Editing a nanobody against a Bacillales helicase domain protein

The starting design is a nanobody (VHH) with no reliably predicted position on its target, a DNA/RNA helicase domain-containing protein from Bacillales. All structures and binding changes described here are computational predictions, not experimental observations.

The target sequence, which may be one domain of the protein: MEETGNFNGWDKQAFEFKVLDTPQEVYVKVKEKNDEGYNARMLAGYAWDWTSQKQGNGNGEINDVKIPEHHFSMPWNARSLSTTWAIKADGINQIGCVHTSQGLEFDYVGIIIGNDLTYDNASGYLYADYSEYKDKMGKRGLKNDNEQLTELVKNVYKTLLSRGMKGCYVYCRDKKLEAYLKERLALVSGS

The starting nanobody: EVQLQESGGGLVQAGGSLRLSCAASGRTGRIWSEGWFRQAPGKEREFVAEINTYLGTTYYADSVKGRFTISRDNAKNTVYLQMNSLKPEDTAVYYCAALDYGYRTFNYWGQGTQVTVSS

Predicted complex (target, then binder):
């Protein structure tokens, strides 16, 4: 059994941080915590279009967060009040964003990182992918300023990661980023 | 280990209906989704339908939308494929499959059941 990881200033609380191989594993871990009575929710950044906003409110749920290579698809709940989504029984089956999680604390969060953030092996830096970042208003004027875009996207994920008080489970769609995070985690826990 | 057993295949006239069943046994608690694939003679296996065991969400290949319905009985660990308005091109061996949530692709497979649609 891996001990709860102490990551980036989280060492004063027993904190569990895991990078998982599939988005399903993240969901299952979060659901297990939710079923045990912890406040636990799924979160994602702006790596998918919010299609339900464009199609109106009355036609049911749309699975905006899609990872077809894993047969994974879940609704993105950007319309509900954050408190309602956070406490409703079916909120575990909807993925929240930075906006819907604002001002809330969770015991555990599951984070789905899309292709908007990647790791460049050649340079050794994280960088954002402009075409994969779907918050059009938030990225306005940044098409030719990848440094600022990268800081924006990193800040989105830092915010999401901060929502879990007891633990965080992460899936990275970009496999270079996944490998990077696993290596960093192994150095912290193994050193 | 998960074992999948299909049943319900057979010979049916075009325009008719057939219901396939897939009983799952063993360590089924890790199944993320279950689905049906089919393989016609001389062709590659193709996706037909999938149902998510956690969310209940269903997906269909375009060639079967509106004619086939996938459903699940959680108490029996059984998945059904109701096939209506059958056509000769639906003739194939139908395989039940399951996806363990730790895998990228379907990793449990049944032995298949033959469906033959005569004109």
């Amino acid at each position: 059994m891996e001990e709860t990881g102490n990551f980036n200033g989280w060492d004063k609380q027993a904190f569990e941080f895991k990078v998982l191989d599939t988005p399903q594993e993240v969901y299952v871990k979060v659901k297990e915590k939710n079923d045990e009575g912890y406040n636990a929710r799924m979160l994602a950044g702006y790596a998918w279009d919010w299609t339900s906003q464009k199609q109106g409110n009355g036609n049911g749920e749309i699975n905006d967060v899609k990872i077809p290579e894993h047969h994974f698809s879940m609704p993105w709940n950007a319309r509900s009040l954050s408190t309602t989504w956070a406490i409703k029984a079916d909120g575990i089956n909807q993925i929240g964003c930075v906006h819907t999680s604002q001002g809330l604390e969770f015991d555990y969060v599951g984070i789905i990182i899309g292709n908007d953030l990647t790791y460049d092996n050649a340079s050794g830096y994280l960088y954002a992918d402009y075409s994969e970042y779907k918050d059009k208003m938030g990225k306005r004027g940044l098409k030719n300023d990848n440094e600022q875009l990268t800081e924006l996207v990193k800040n989105v994920y830092k915010t999401l990661l901060s929502r879990g008080m007891k633990g965080c489970y992460v899936y990275c769609r970009d496999k270079k980023l996944e490998a990077y995070l696993k290596e960093r985690l192994a150095l912290v826990s193994g050193s | 280990e998960v074992q999948l057993q299909e049943s319900g295949g057979g010979l049916v006239q075009a325009g008719g209906s057939l219901r396939l069943s897939c009983a799952a046994s063993g360590r089924t608690g890790r199944i993320w989704s279950e689905g049906w694939f089919r393989q016609a003679p001389g062709k590659e296996r193709e996706f037909v339908a999938e149902i998510n065991t956690y969310l209940g969400t269903t997906y269909y290949a375009d060639s079967v939308k509106g004619r086939f319905t996938i459903s699940r009985d959680n108490a029996k660990n059984t998945v059904y494929l109701q096939m209506n308005s059958l056509k000769p091109e639906d003739t194939a061996v139908y395989y039940c499959a399951a996806l363990d949530y730790g895998y990228r692709t379907f990793n449990y497979w049944g032995q298949g059941t033959q469906v033959t649609v005569s004109s």

Residues are numbered sequentially along each chain, not by an antibody scheme. Each design is made from, and compared with, the current lead, which at first is the starting design.

Y103H, in CDR3, makes essentially no difference to the calculation. The binder trades a phenol ring for a smaller, more polar imidazole. Neither version has a dependable placement on the target, so there are no contacts to compare, and Tyr103 stays.

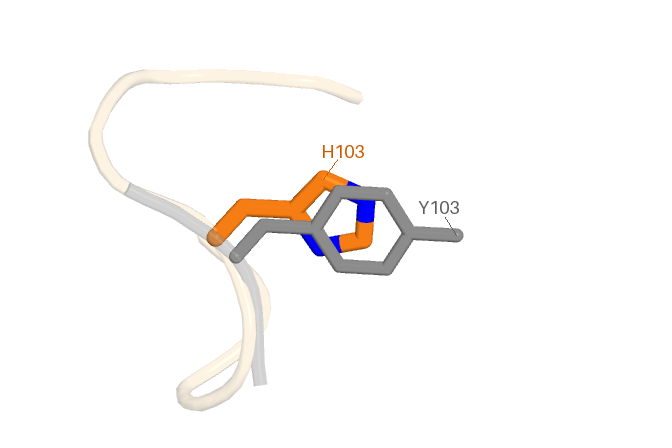
Close-up of Y103H, with the old side chain gray and the new one orange; target residues, blue in the close-ups, are too distant to be drawn here. Here and below, any dashes link polar atoms that lie close in one sampled model; the description keeps to bonds found in a majority of the models.

Y54L, in CDR2, is disfavored by the calculation. Leucine keeps the position hydrophobic but gives up the flat ring and hydroxyl of the binder's Tyr54. Either could matter, though with both designs lacking a settled pose this is only a guess.

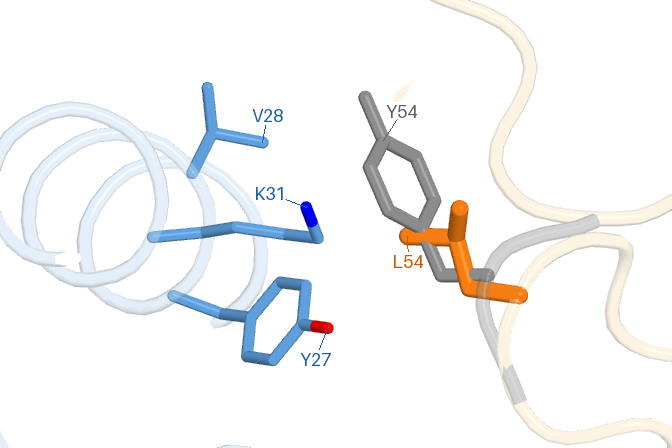
Y54L beside target residues Tyr27, Val28 and Lys31.

The calculation disfavors L99G, in CDR3. Glycine removes the hydrophobic side chain of the binder's Leu99 and frees the backbone. Lost packing or a looser loop could be responsible, but no trustworthy contacts are available to tell them apart.

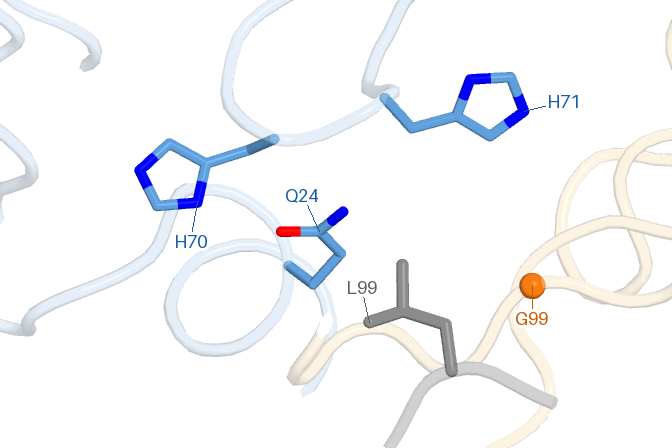
L99G with target residues Gln24, His70 and His71.

Y101S, in CDR3, comes out about level with the current lead. This design does settle on the target: the backbone of binder Ser101 hydrogen-bonds to target Thr22, and the residue rests against target Gln24. A clearer pose thus need not mean stronger predicted binding, and Tyr101 is kept.

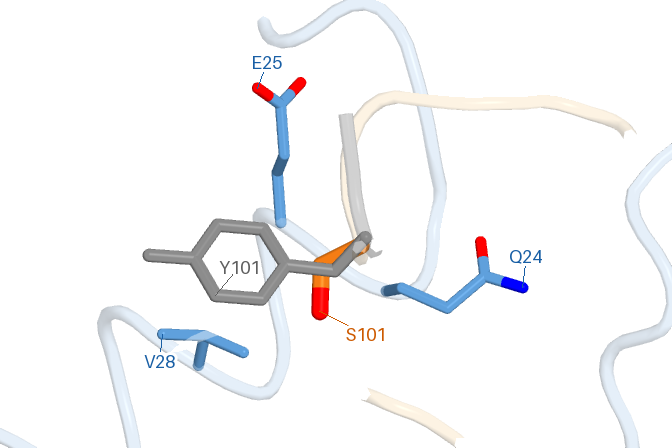
Y101S near target residues Gln24, Glu25 and Val28.

L55K, in CDR2, is disfavored. A compact hydrophobic side chain on the binder becomes a long, positively charged one, which would be costly to bury. That explanation is tentative, since the model cannot place either version with confidence.

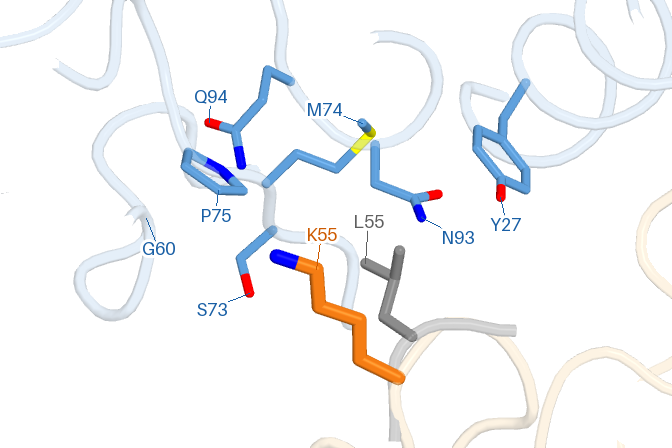
L55K among target residues including Tyr27, Met74 and Asn93.

W32N, in CDR1, is also disfavored by the calculation. Asparagine can still form hydrogen bonds but offers little of the broad surface of the binder's Trp32. The result suggests that the large ring is useful, although neither design shows reliably what it might touch.

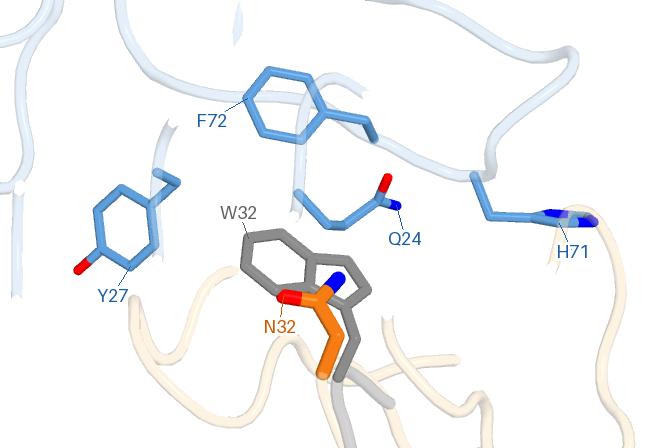
W32N with target residues Gln24, Tyr27, His71 and Phe72.

The calculation favors T57Y, in CDR2. The threonine version has no settled pose, whereas binder Tyr57 lies against target Asn63 and Pro75. An aromatic ring reaches farther than threonine and makes a good partner for proline, which plausibly helps seat the loop. This design becomes the current lead.

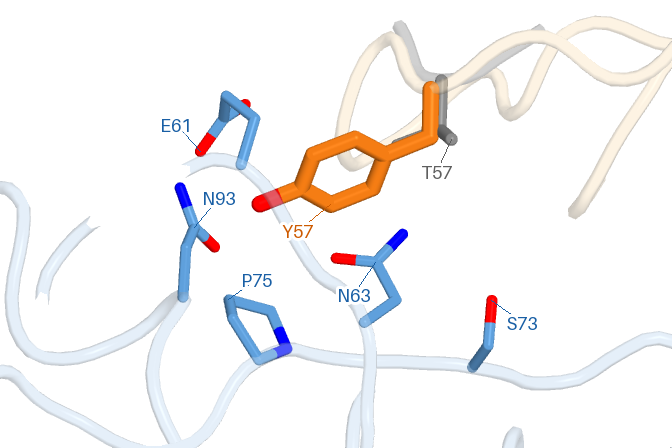
T57Y near target residues including Asn63, Ser73 and Pro75.

R104H, in CDR3, is disfavored. In the current lead, binder Arg104 leans on target His70 and hydrogen-bonds to it, but also brings its positive charge close to target Lys175. Histidine should ease that repulsion, yet the pose becomes uncertain. Removing the charge is apparently not enough, perhaps because the ring cannot preserve the bond to His70.

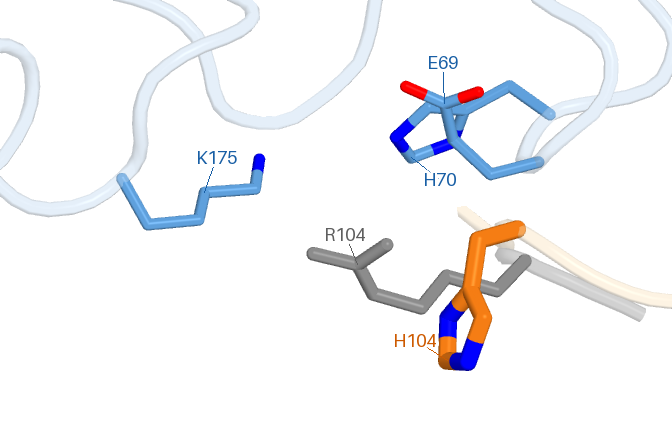
R104H beside target residues Glu69, His70 and Lys175.

Y101W is strongly disfavored by the calculation. Binder Tyr101 makes a backbone hydrogen bond to target Thr22 and sits against Gln24, Glu25 and Val28 on a target helix. With tryptophan there is no reliable pose. Since the smaller serine is tolerated in the starting design, excess bulk beside the helix is a reasonable inference.

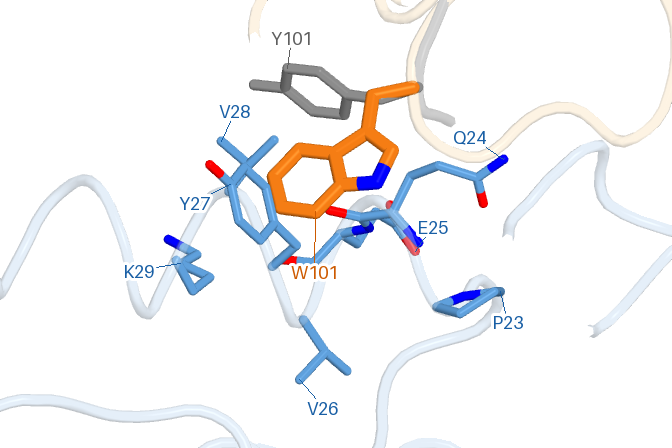
Y101W laid onto the earlier design's pose, with target residues including Gln24, Glu25 and Val28.

The calculation disfavors Y57S. Serine removes the binder ring that meets target Asn63 and Pro75, and the nanobody no longer has a clear placement. Serine and threonine, both small and polar, fare worse than tyrosine here, suggesting that a hydroxyl is no substitute for reach and ring surface.

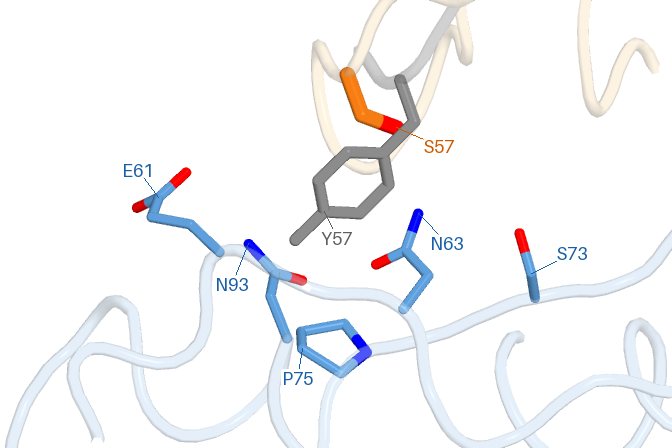
Y57S near target residues including Asn63, Ser73 and Pro75.

Y103L is disfavored as well. Binder Tyr103 only grazes target Thr22, yet replacing it with leucine leaves the pose in doubt. So slight a contact does not explain the result; an effect on the shape of CDR3 is possible.

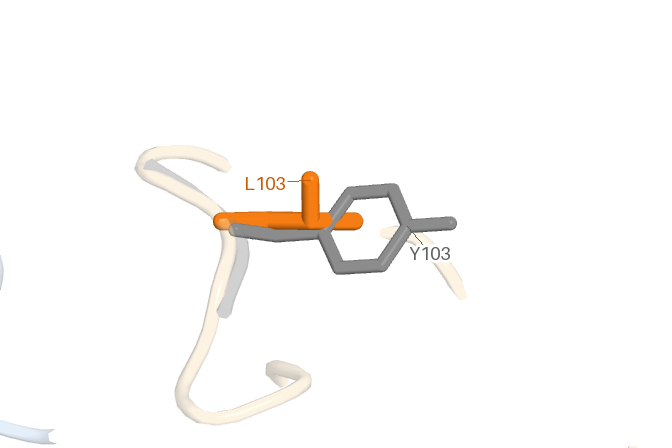
Y103L, with no target residue near enough to be drawn.

Y103R/R104S is strongly favored by the calculation. Where binder Tyr103 brushed target Thr22, Arg103 now hydrogen-bonds through its backbone to target Gln24. Binder Ser104 keeps a hydrogen bond to target His70, giving up arginine's packing there but also its charge beside target Lys175. Elsewhere, binder Tyr57 leaves target Asn63, settles against Ser73 and bonds to the target backbone at His71 and Ser73, while binder Tyr101 loses its contact with target Gln24.

Relieving the repulsion while keeping the His70 bond may be what helps, but the edits arrive together and neither can take the credit alone. Both join T57Y in the current lead.

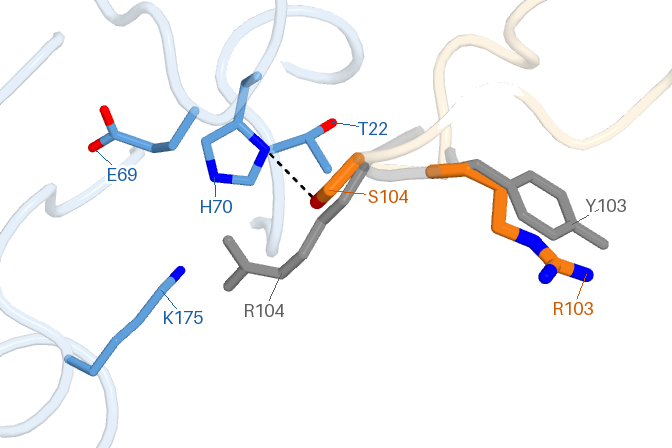
Y103R/R104S with target residues Thr22, Glu69, His70 and Lys175.

E50S, in CDR2, is disfavored. Binder Glu50 touches target His71 and hydrogen-bonds to it, a natural pairing of carboxylate and imidazole. Serine makes no lasting contact with the target, probably because it is too short. A new hydrogen bond from the backbone of binder Ser104 to target His71 appears not to compensate.

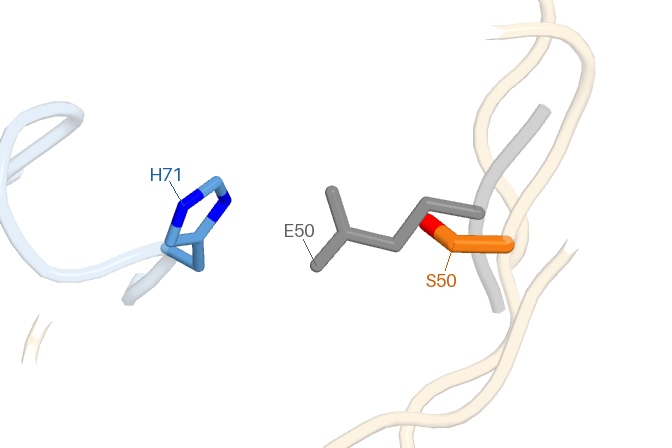
E50S beside target residue His71.

The calculation favors Y57W. Binder Tyr57 bonds to the target backbone at both His71 and Ser73. Trp57 keeps the bond and the packing at Ser73, and lies against His71 instead of bonding to it. Binder Tyr59 also loses a hydrogen bond to target Ser73. The broader indole surface seems to outweigh these losses, and Trp57 is carried into the current lead.

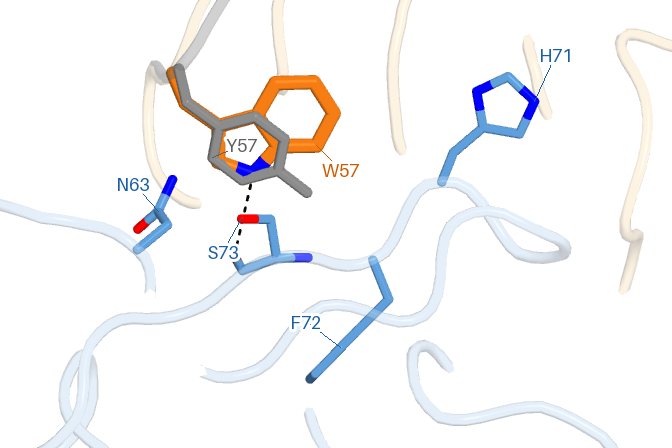
Y57W with target residues Asn63, His71, Phe72 and Ser73.

W32H/S104Y is heavily disfavored. In the current lead, binder Trp32 nestles against target Gln24, Tyr27 and Phe72 and bonds to the backbone of target His71, while binder Ser104 bonds to target His70. The edited nanobody adopts a different pose. Its His32 meets target Ser162, and its Tyr104 lies against target Gly103 and Arg163, hydrogen-bonding to that arginine and to the target backbone at Ser101, Gly103 and Leu104.

These new contacts accompany much weaker predicted binding. Shrinking the binder's ring at position 32 or enlarging its residue 104 could each disturb the original site, and their effects cannot be separated here.

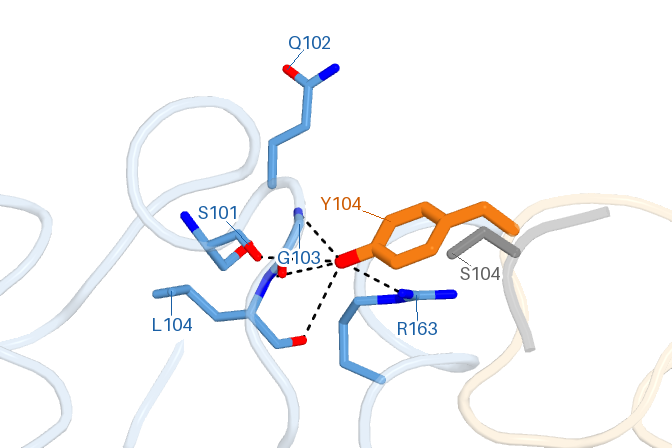
S104Y with the old binder laid onto the new pose, near target residues including Ser101, Gly103, Leu104 and Arg163.

G102K, in CDR3, is strongly disfavored by the calculation. Binder Gly102 makes only glancing contact with target Thr22 and Glu25. Lysine might seem a good partner for that glutamate, but the design has no dependable pose. The loop may need glycine's backbone freedom, or may lack room for a long side chain.

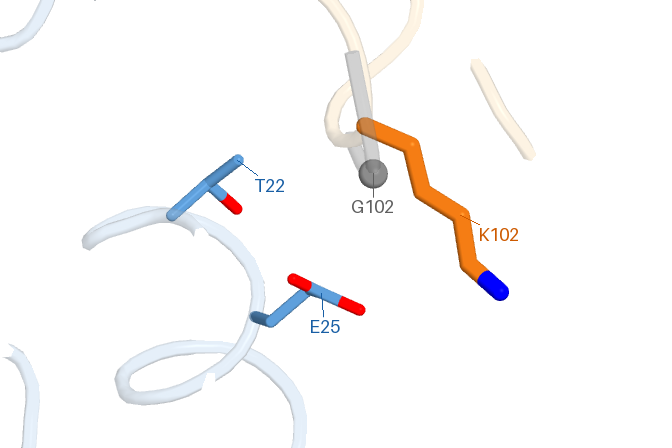
G102K beside target residues Thr22 and Glu25.

The calculation disfavors L55P by a wide margin. Binder Leu55 fits against target Tyr27, Met74 and Asn93, whereas proline merely skims target Asn63 and Ser73. Its neighbors suffer too: binder Tyr54 loses target Val28, and binder Trp57 loses its packing with target His71 and its bond to the Ser73 backbone. Proline probably distorts CDR2 as well as vacating a largely hydrophobic patch, one that would also suit lysine poorly.

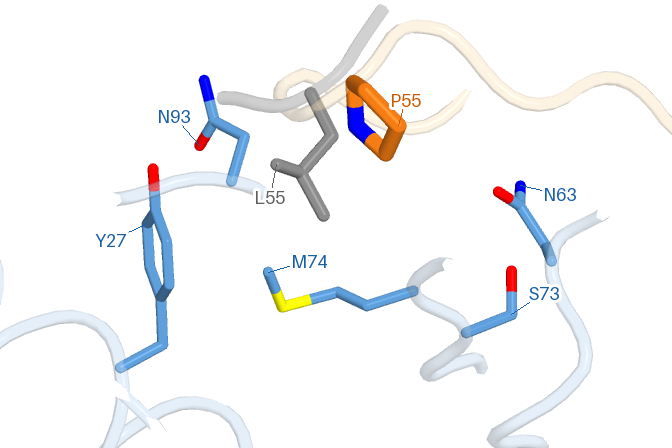
L55P with target residues Tyr27, Asn63, Ser73, Met74 and Asn93.

Y54F/Y101F is strongly disfavored. In the current lead, binder Tyr54 covers target Tyr27 and Val28, and binder Tyr101 contacts target Glu25 and Val28 while its backbone bonds to Thr22. Without the two hydroxyls the pose shifts: binder Phe54 meets target Leu117, Lys154 and Lys158, and binder Phe101 meets target Tyr119, Tyr125, Leu126 and Tyr180. Neither hydroxyl has a modelled hydrogen bond to the target, so the old contacts do not explain the loss, and neither edit can be singled out.

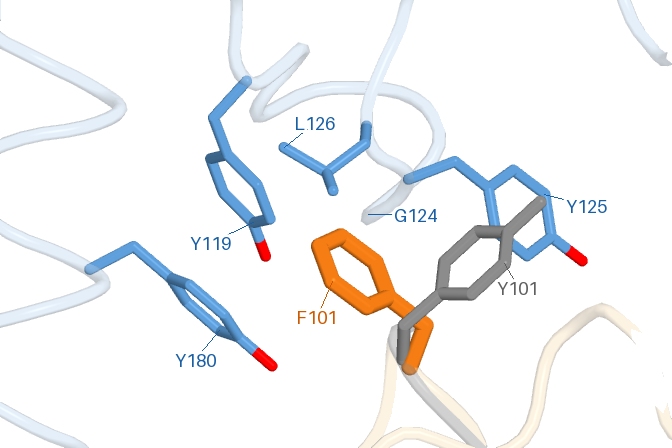
Y101F with the old binder laid onto the new pose, near target residues including Tyr119, Tyr125, Leu126 and Tyr180.

The best design overall is T57W/Y103R/R104S. The calculation strongly favors it over the starting design, and its interface is predicted with confidence.

Its sequence: EVQLQESGGGLVQAGGSLRLSCAASGRTGRIWSEGWFRQAPGKEREFVAEINTYLGWTYYADSVKGRFTISRDNAKNTVYLQMNSLKPEDTAVYYCAALDYGRSTFNYWGQGTQVTVSS

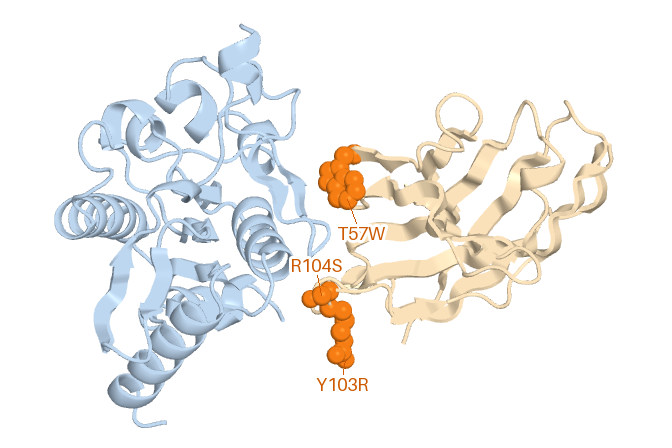
The whole final complex, with the target pale blue, the binder pale orange and the side chains that differ from the start as orange spheres.

The predictions favor a binder that spans two neighboring parts of the target: the helix carrying Gln24, Glu25, Tyr27 and Val28, and the loop and strand from His70 to Met74. Aromatic and hydrophobic side chains carry much of this interface. On the binder, Trp32 bridges the two parts, Tyr54 and Tyr101 lie on the helix, and Leu55 covers target Tyr27 and Met74. Binder position 57 does best with a large aromatic that can also bond to the target backbone, with tryptophan ahead of tyrosine, and tyrosine ahead of threonine or serine.

Around target His71, the favored arrangement has binder Glu50 supplying a hydrogen bond and binder Leu99 and Phe106 supplying packing, though Phe106 is untested. In CDR3, the predictions favor keeping Gly102 and pairing Arg103 with Ser104, whose small, neutral side chain bonds to target His70 without placing a positive charge by target Lys175.

They disfavor shrinking binder positions 32, 50 or 99, leucine at 54 or 103, lysine or proline at 55, tryptophan at 101, lysine at 102 and histidine at 104. The paired edits W32H/S104Y and Y54F/Y101F are also best avoided, as both move the modelled nanobody and greatly weaken its predicted binding.